# A nanobody against a SnoaL-like protein

The target is a SnoaL-like domain-containing protein from Paracoccaceae, possibly a single domain of it. Every structure and effect described here is computed, and none rests on a binding measurement.

Target sequence: MRLLNKDEIVKLANSYAKAWTAHDGAAVAGHFADHGTAEVNGAEPVKGHAAIAELTTALFEMFADLHMMCDDIRISGHNAVVTWTFYGHHADNAKFAKISGWEEWTLTDDLKIARSRRWYDPEDLIEQCGEAAAQMN

Starting nanobody: QVQLQESGGGLVQPGGSLRLSCIASGRLSGVSRLGWFRQVPGKERTFVSGIKIEGTTAYYVNSVKGRFTISRDRAKNTVYLQMNSLKPEDTAVYYCAAMIELYLADYWGQGTQVTVSS

This is the structural model for those sequences.
């Protein structure tokens, strides 16, 4: 396995957050390996770029001005944990939400995400956005 | 440090149009987005539309998509909200806002009344 440079992994995290904030589901998915998987809060993982882009696009449809900010990253070998803050206004009721969580990555030698596991507290989102948040994931 | 002044509100019939303007003055460094919020008496201000300072990316809540267009004239430090196909439920005070840390307005204008009534 190639030894991954920490600066390159930080750059990947910043690029990933920019793709989310650009509302570009294909660009988000492009950070994943071809058969990469994405999982949210322990739900059944989705696999491949098309499924990941679809999952990502559903969030863009829920939040009119979604922004993802990378708060910190911890790196060990081919593993990373990115803490993030996700915020925006719900597209239907215009309520503001600010949710912090994290994403666990297993990386390939060519700096693609082979596996992503995202975690956040869905009750926090429901308290901020009400009924509309019940349809997220 | 950032001052915002709205204009262009008024009384209009349903189906009509208005264009709101917001002139920004002062130090804009650190501002990431400009936007419009609206408030009906007795209720909180709600997001309507936003535009990034960098580029042309614009955002809209679903109730105004296809009817409202946000735009910006960088030379004049002015943001616009073109409001077409106005409905009575669009009646509100419209506020221009500047956001430094994204999504939470740090600076507000004084507001301009829009009334849609037959």
């Amino acid at each position: 396995m190639r030894l991954l440079n920490k600066d390159e992994i930080v750059k990947l995290a910043n690029s990933y957050a920019k793709a989310w904030t650009a509302h570009d589901g294909a660009a988000v998915a492009g950070h994943f390996a071809d058969h990469g998987t994405a999982e949210v809060n322990g739900a059944e993982p989705v696999k491949g770029h098309a499924a990941i882009a679809e999952l990502t696009t559903a969030l863009f449809e829920m939040f009119a001005d979604l922004h993802m900010m990378c708060d910190d990253i911890r790196i060990s070998g081919h593993n990373a944990v990115v803490t993030w803050t996700f915020y925006g206004h719900h597209a239907d009721n215009a309520k503001f939400a600010k949710i912090s969580g994290w994403e666990e990555w297993t990386l390939t030698d060519d700096l693609k995400i082979a596996r992503s596991r995202r975690w956040y507290d869905p009750e926090d989102l429901i308290e901020q956005c009400g009924e509309a948040a019940a349809q997220m994931n | 440090q950032v001052q915002l002044q709205e204009s262009g509100g008024g009384l209009v019939q349903p189906g009509g149009s208005l264009r709101l303007s917001c002139i920004a003055s002062g130090r804009l460094s650190g501002v990431s987005r400009l936007g419009w919020f609206r408030q009906v008496p007795g209720k909180e201000r709600t997001f309507v539309s936003g535009i990034k300072i960098e580029g042309t990316t614009a955002y809209y809540v679903n109730s105004v998509k296809g009817r409202f267009t946000i735009s910006r004239d960088r030379a004049k430090n002015t943001v616009y909200l073109q409001m077409n196909s106005l409905k009575p439920e669009d009646t509100a005070v419209y506020y221009c806002a500047a956001m430094i840390e994204l999504y939470l307005a740090d600076y507000w204008g004084q507001g301009t009344q829009v009334t849609v009534s037959s």

Numbering runs sequentially along each chain, not by an antibody scheme.

The starting nanobody lies across several target strands and neighboring loops. In CDR1, R33 forms a salt bridge with target D65 and hydrogen-bonds to its backbone. In CDR2, Y59 rests against target H23, A64 and D65. CDR3 residues 101 to 104 cover target H67, Y87 and F96. From the framework, F47 meets target D65 and H89, V61 touches target A94, and N62 hydrogen-bonds to target A91 and D92.

## Round 1: Y59→R + Y103→T

Y59→R + Y103→T is predicted to destabilize the complex greatly. Besides removing the CDR2 ring, it takes away Y103, which hydrogen-bonds to target D65 and H67 and lies against Y87, G88 and F96. The variant cannot be placed reliably. Lost aromatic surface is a plausible cause, though the share of each substitution is unknown.

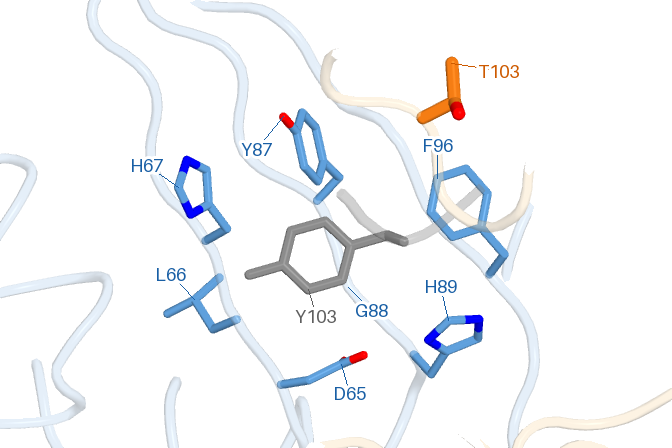
Y103→T laid onto the earlier pose near target D65, H67, Y87 and F96, with the old side chain gray, the new one orange and target residues blue. Each close-up shows one of several predicted models, with close polar atoms joined by dashes; the text follows the consensus of the predictions, so the two can differ.

## Round 2: Y59→L + Y103→K

A large destabilization is predicted for Y59→L + Y103→K. The same tyrosines are replaced, and no dependable binding arrangement emerges. Leucine is hydrophobic and lysine can donate hydrogen bonds, but neither offers a flat ring with a hydroxyl at its tip.

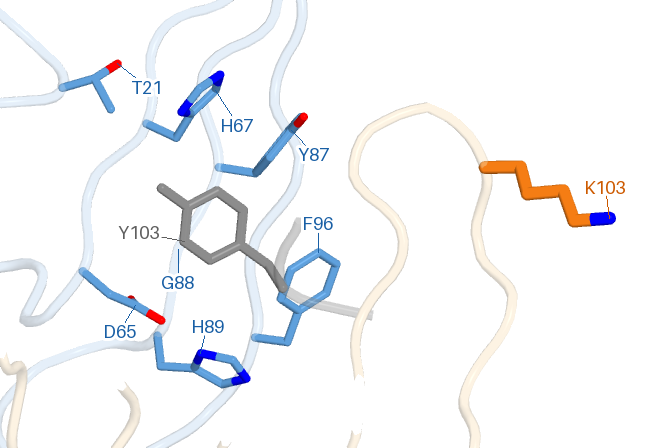
Y103→K laid onto the earlier pose near target D65, H67, Y87 and F96.

## Round 3: R33→L + Y103→R

With R33→L + Y103→R, the complex is predicted to be far less stable. Leucine cannot keep the salt bridge to target D65, and the CDR3 ring goes too. The model settles on no clear orientation, so the starting design stays in place.

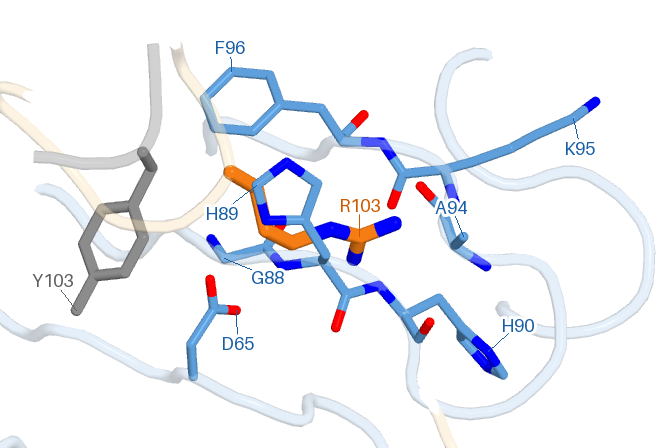
Y103→R laid onto the earlier pose near target D65, H89 and F96.

## Round 4: K52→L

K52→L, in CDR2, is predicted to stabilize the complex greatly. The lysine only grazes T21 in a target helix, whereas leucine nestles against it. An uncharged side chain probably suits threonine's methyl group better and costs less to withdraw from water.

Other contacts shift too. Binder T57 now meets target A22, Y59 hydrogen-bonds to the backbone of target T21, and F37 reaches target H89. Binder V61 leaves target A94, and Y103 stops leaning on target H67. This becomes the best design so far.

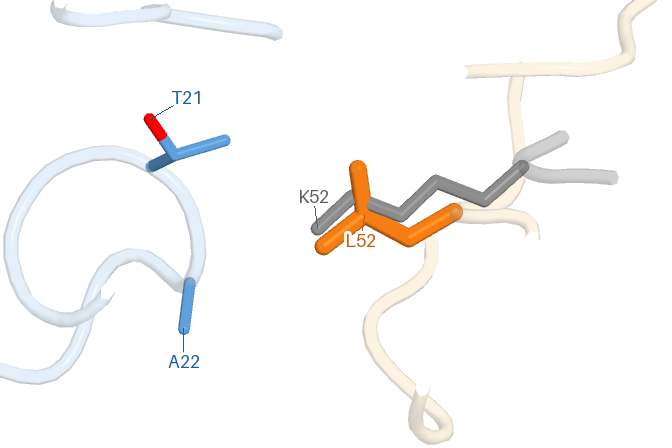
K52→L beside target T21 and A22.

## Round 5: S32→D + L102→G

S32→D + L102→G is predicted to stabilize the complex further. In CDR1, S32 has no lasting contact, while aspartate accepts a hydrogen bond from target Y87. In CDR3, L102 lies against target M69; glycine gives that up and bonds through its backbone to target Y87 and K98, perhaps because it lets the main chain approach closely.

Binder E101 takes over M69 and trades its backbone bond to target Y87 for a hydrogen bond to target H67. Both substitutions are carried forward, with the credit undivided.

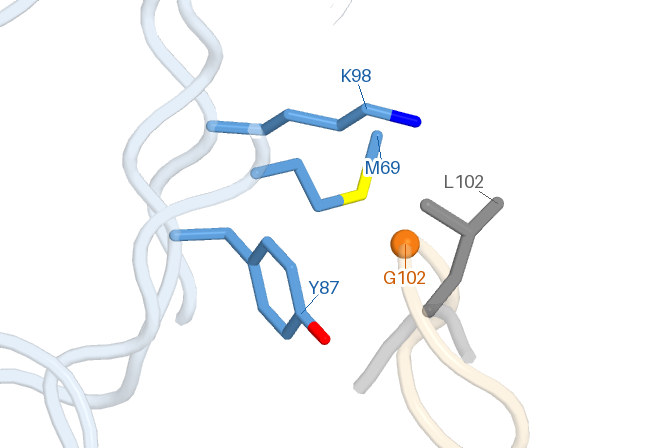
L102→G among target M69, Y87 and K98.

## Round 6: D32→Y + T57→S

The prediction for D32→Y + T57→S is a less stable complex. Tyrosine exchanges the hydrogen bond to target Y87 for contact with target H67. In CDR2, serine bonds to the backbone of target A22 but lacks threonine's snug fit against that residue. The new contacts apparently do not repay the old, and neither substitution is kept.

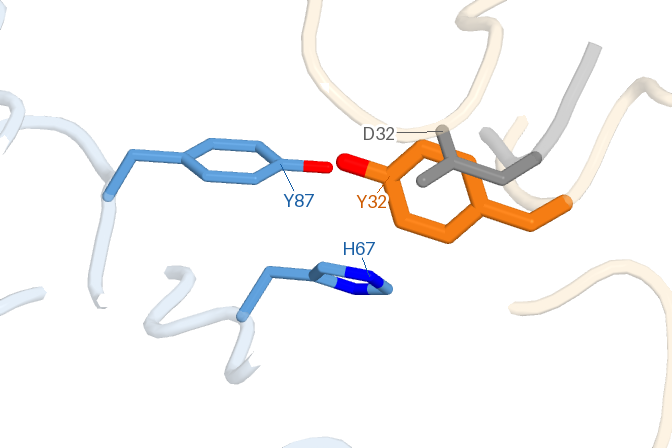
D32→Y near target H67 and Y87.

## Round 7: R33→E + L104→E

R33→E + L104→E is predicted to stabilize the complex. In CDR3, E104 keeps leucine's contacts with target H89 and F96 and adds a hydrogen bond to H89. Position 33 is harder to explain: its salt bridge and backbone bond to target D65 vanish, and glutamate lies against target D65 and H67 despite sharing D65's charge.

Binder Y59 gains contact with target H67 as E101 loses it. The new bond at 104 may outweigh the repulsion, but this round cannot separate them. The pair joins the best design so far.

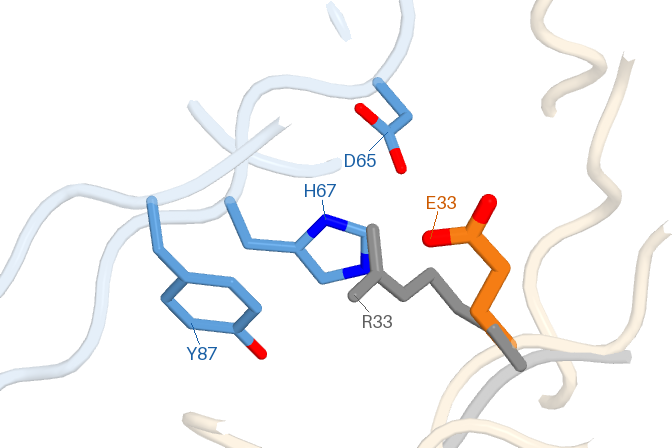
R33→E near target D65, H67 and Y87.

## Round 8: E33→R + Y59→D

E33→R + Y59→D is predicted to destabilize the complex sharply. Arginine restores the salt bridge to target D65. D59 hydrogen-bonds to target H23, but loses tyrosine's reach to target T21 and H67 and puts a negative charge beside D65. Binder F37 also leaves target H89. The recovered salt bridge does not make this pair competitive.

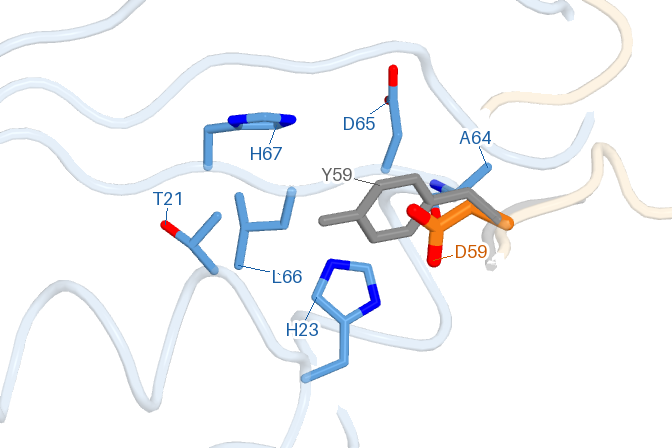
Y59→D among target T21, H23, A64, D65 and H67.

## Round 9: Y103→V

Y103→V leaves the predicted stability essentially unchanged. In the best design so far, Y103 only skims target Y87, F96 and K98, and valine merely brushes F96. This once central position has become peripheral, which probably explains its tolerance. Tyrosine is retained.

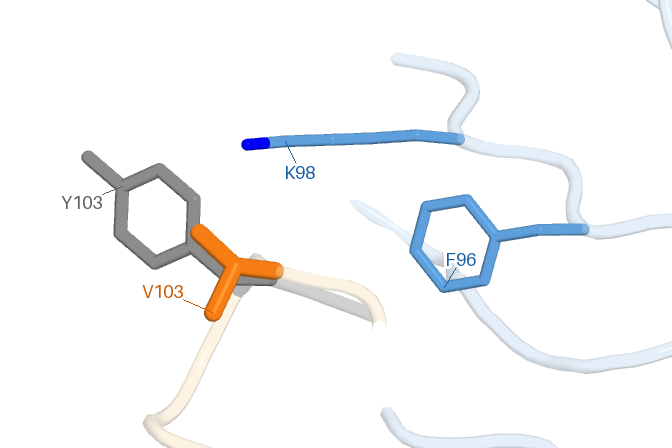
Y103→V near target F96 and K98.

## Round 10: D32→Y + E33→L

Together, D32→Y + E33→L are predicted to destabilize the complex. Y32 lies against target H67 and Y87 but forfeits the hydrogen bond to Y87, as in round 6. Leucine removes the like charge near target D65, yet hardly reaches that residue and loses target H67. Binder T57 also drops a bond to the backbone of target A22, and Y59 parts from H67. Relieving the repulsion seems insufficient to cover these losses.

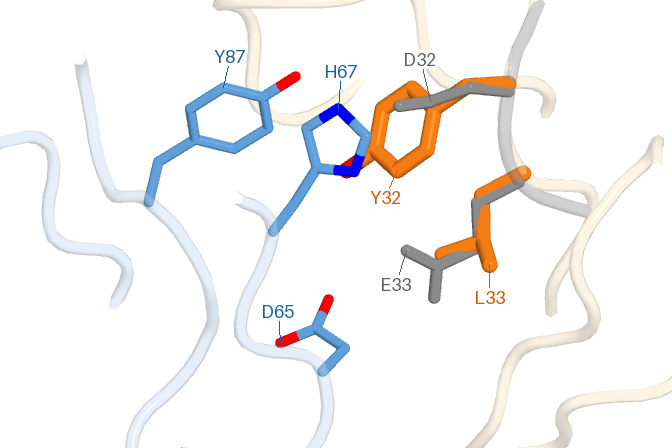
D32→Y + E33→L near target D65, H67 and Y87.

## Round 11: G102→P + D106→L

A steep loss of stability is predicted for G102→P + D106→L, both in CDR3. G102 bonds through its backbone to target Y87 and K98, while D106 has no persistent contact. The variant's placement is uncertain. Proline lacks an amide hydrogen and restricts the backbone, making it the likelier cause, although D106 could help shape the loop.

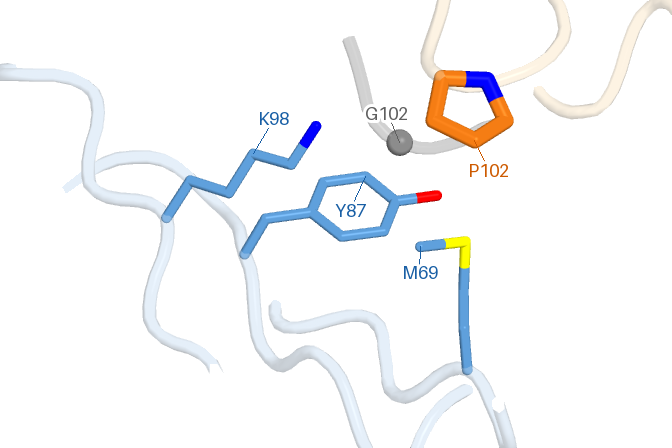
G102→P laid onto the earlier pose near target M69, Y87 and K98.

## Round 12: Y59→D + E101→M

Y59→D + E101→M is predicted to leave the complex much less stable. Methionine might seem a natural partner for target M69, which E101 touches, but the model finds no trustworthy fit. Since the broad contacts of Y59 are removed at the same time, methionine cannot be judged separately.

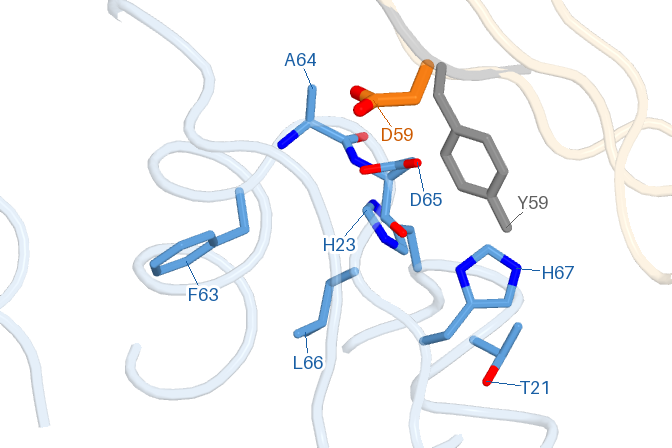
Y59→D laid onto the earlier pose near target T21, H23, D65 and H67.

## Round 13: Y59→H + E104→R

For Y59→H + E104→R, the predicted destabilization is large. Histidine keeps a ring against target H23, A64 and D65 and bonds to the backbone of A64, but no longer reaches target T21 or H67. Arginine retains target F96 while losing all contact with target H89. Either loss could matter.

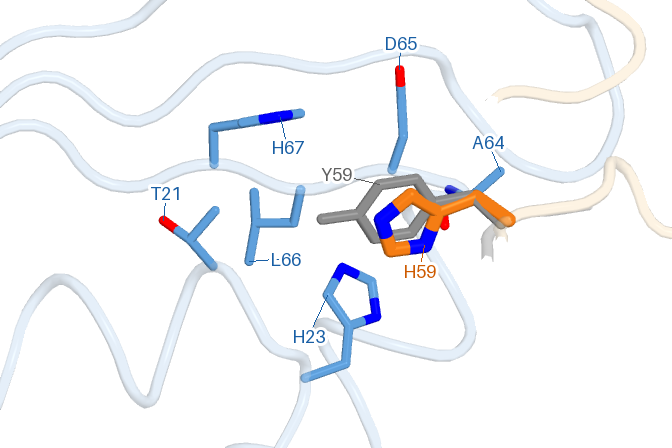
Y59→H among target T21, H23, A64, D65 and H67.

## Round 14: Y59→L + E104→D

Y59→L + E104→D is predicted to destabilize the complex severely. Leucine cannot make tyrosine's hydrogen bond to target T21. Aspartate preserves the charge at 104 but may be too short to span target H89 and F96. With no credible model of the interface, both explanations remain inferences.

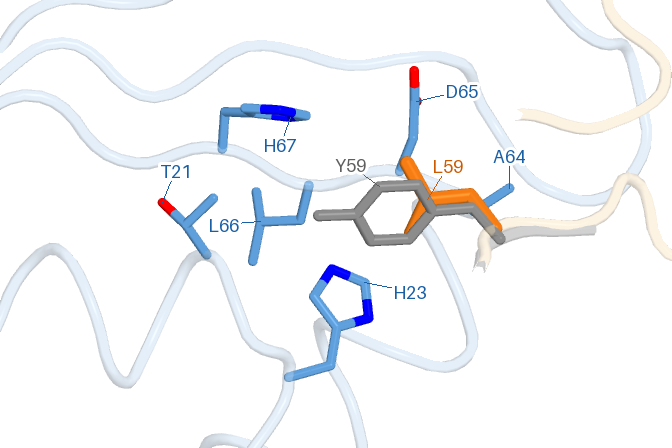
Y59→L laid onto the earlier pose near target T21, H23, D65 and H67.

## Round 15: E104→I

On its own, E104→I is predicted to destabilize the complex greatly. Isoleucine cannot hydrogen-bond to target H89, and the binding arrangement becomes unresolved. Leucine occupied this position in earlier designs, so hydrophobicity alone is an incomplete explanation. Isoleucine's branching near the backbone may fit poorly, or the design may depend on the H89 bond now that R33 is gone.

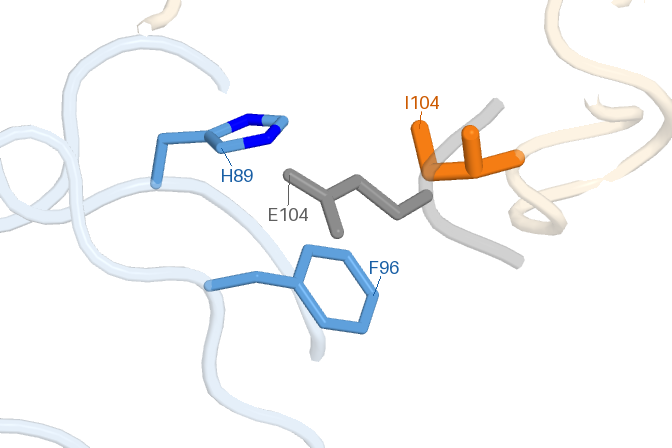
E104→I laid onto the earlier pose near target H89 and F96.

## The resulting design

The best design overall comes from round 7 and carries S32→D + R33→E + K52→L + L102→G + L104→E. Its interface is modelled with confidence, and the complex is predicted to be far more stable than the starting one.

Final nanobody: QVQLQESGGGLVQPGGSLRLSCIASGRLSGVDELGWFRQVPGKERTFVSGILIEGTTAYYVNSVKGRFTISRDRAKNTVYLQMNSLKPEDTAVYYCAAMIEGYEADYWGQGTQVTVSS

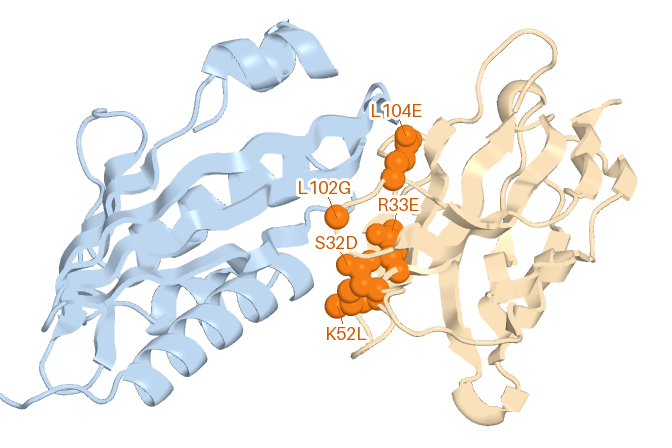
The whole final complex, target pale blue and binder pale orange, with side chains that differ from the start as orange spheres.

## What this target wants

The predictions favor leucine over lysine at binder position 52, against target T21, and a long acidic side chain at 104, bonding to target H89 while touching F96. Single substitutions support both choices.

They also favor tyrosine at 59, spanning target T21, H23, A64, D65 and H67. Every replacement fares much worse, though always alongside another substitution. Paired changes likewise support a small hydrogen-bond acceptor at 32 for target Y87, and glycine at 102, with its backbone available to target Y87 and K98. Binder F37, F47, T57, N62 and E101 complete the interface but are never varied alone.

A salt bridge from position 33 to target D65 appears dispensable, although glutamate there is not shown to help by itself. Position 103 accepts valine in the final setting. The predictions argue against isoleucine at 104 and, less directly, against arginine or aspartate there, tyrosine at 32, proline at 102 and giving up Y59.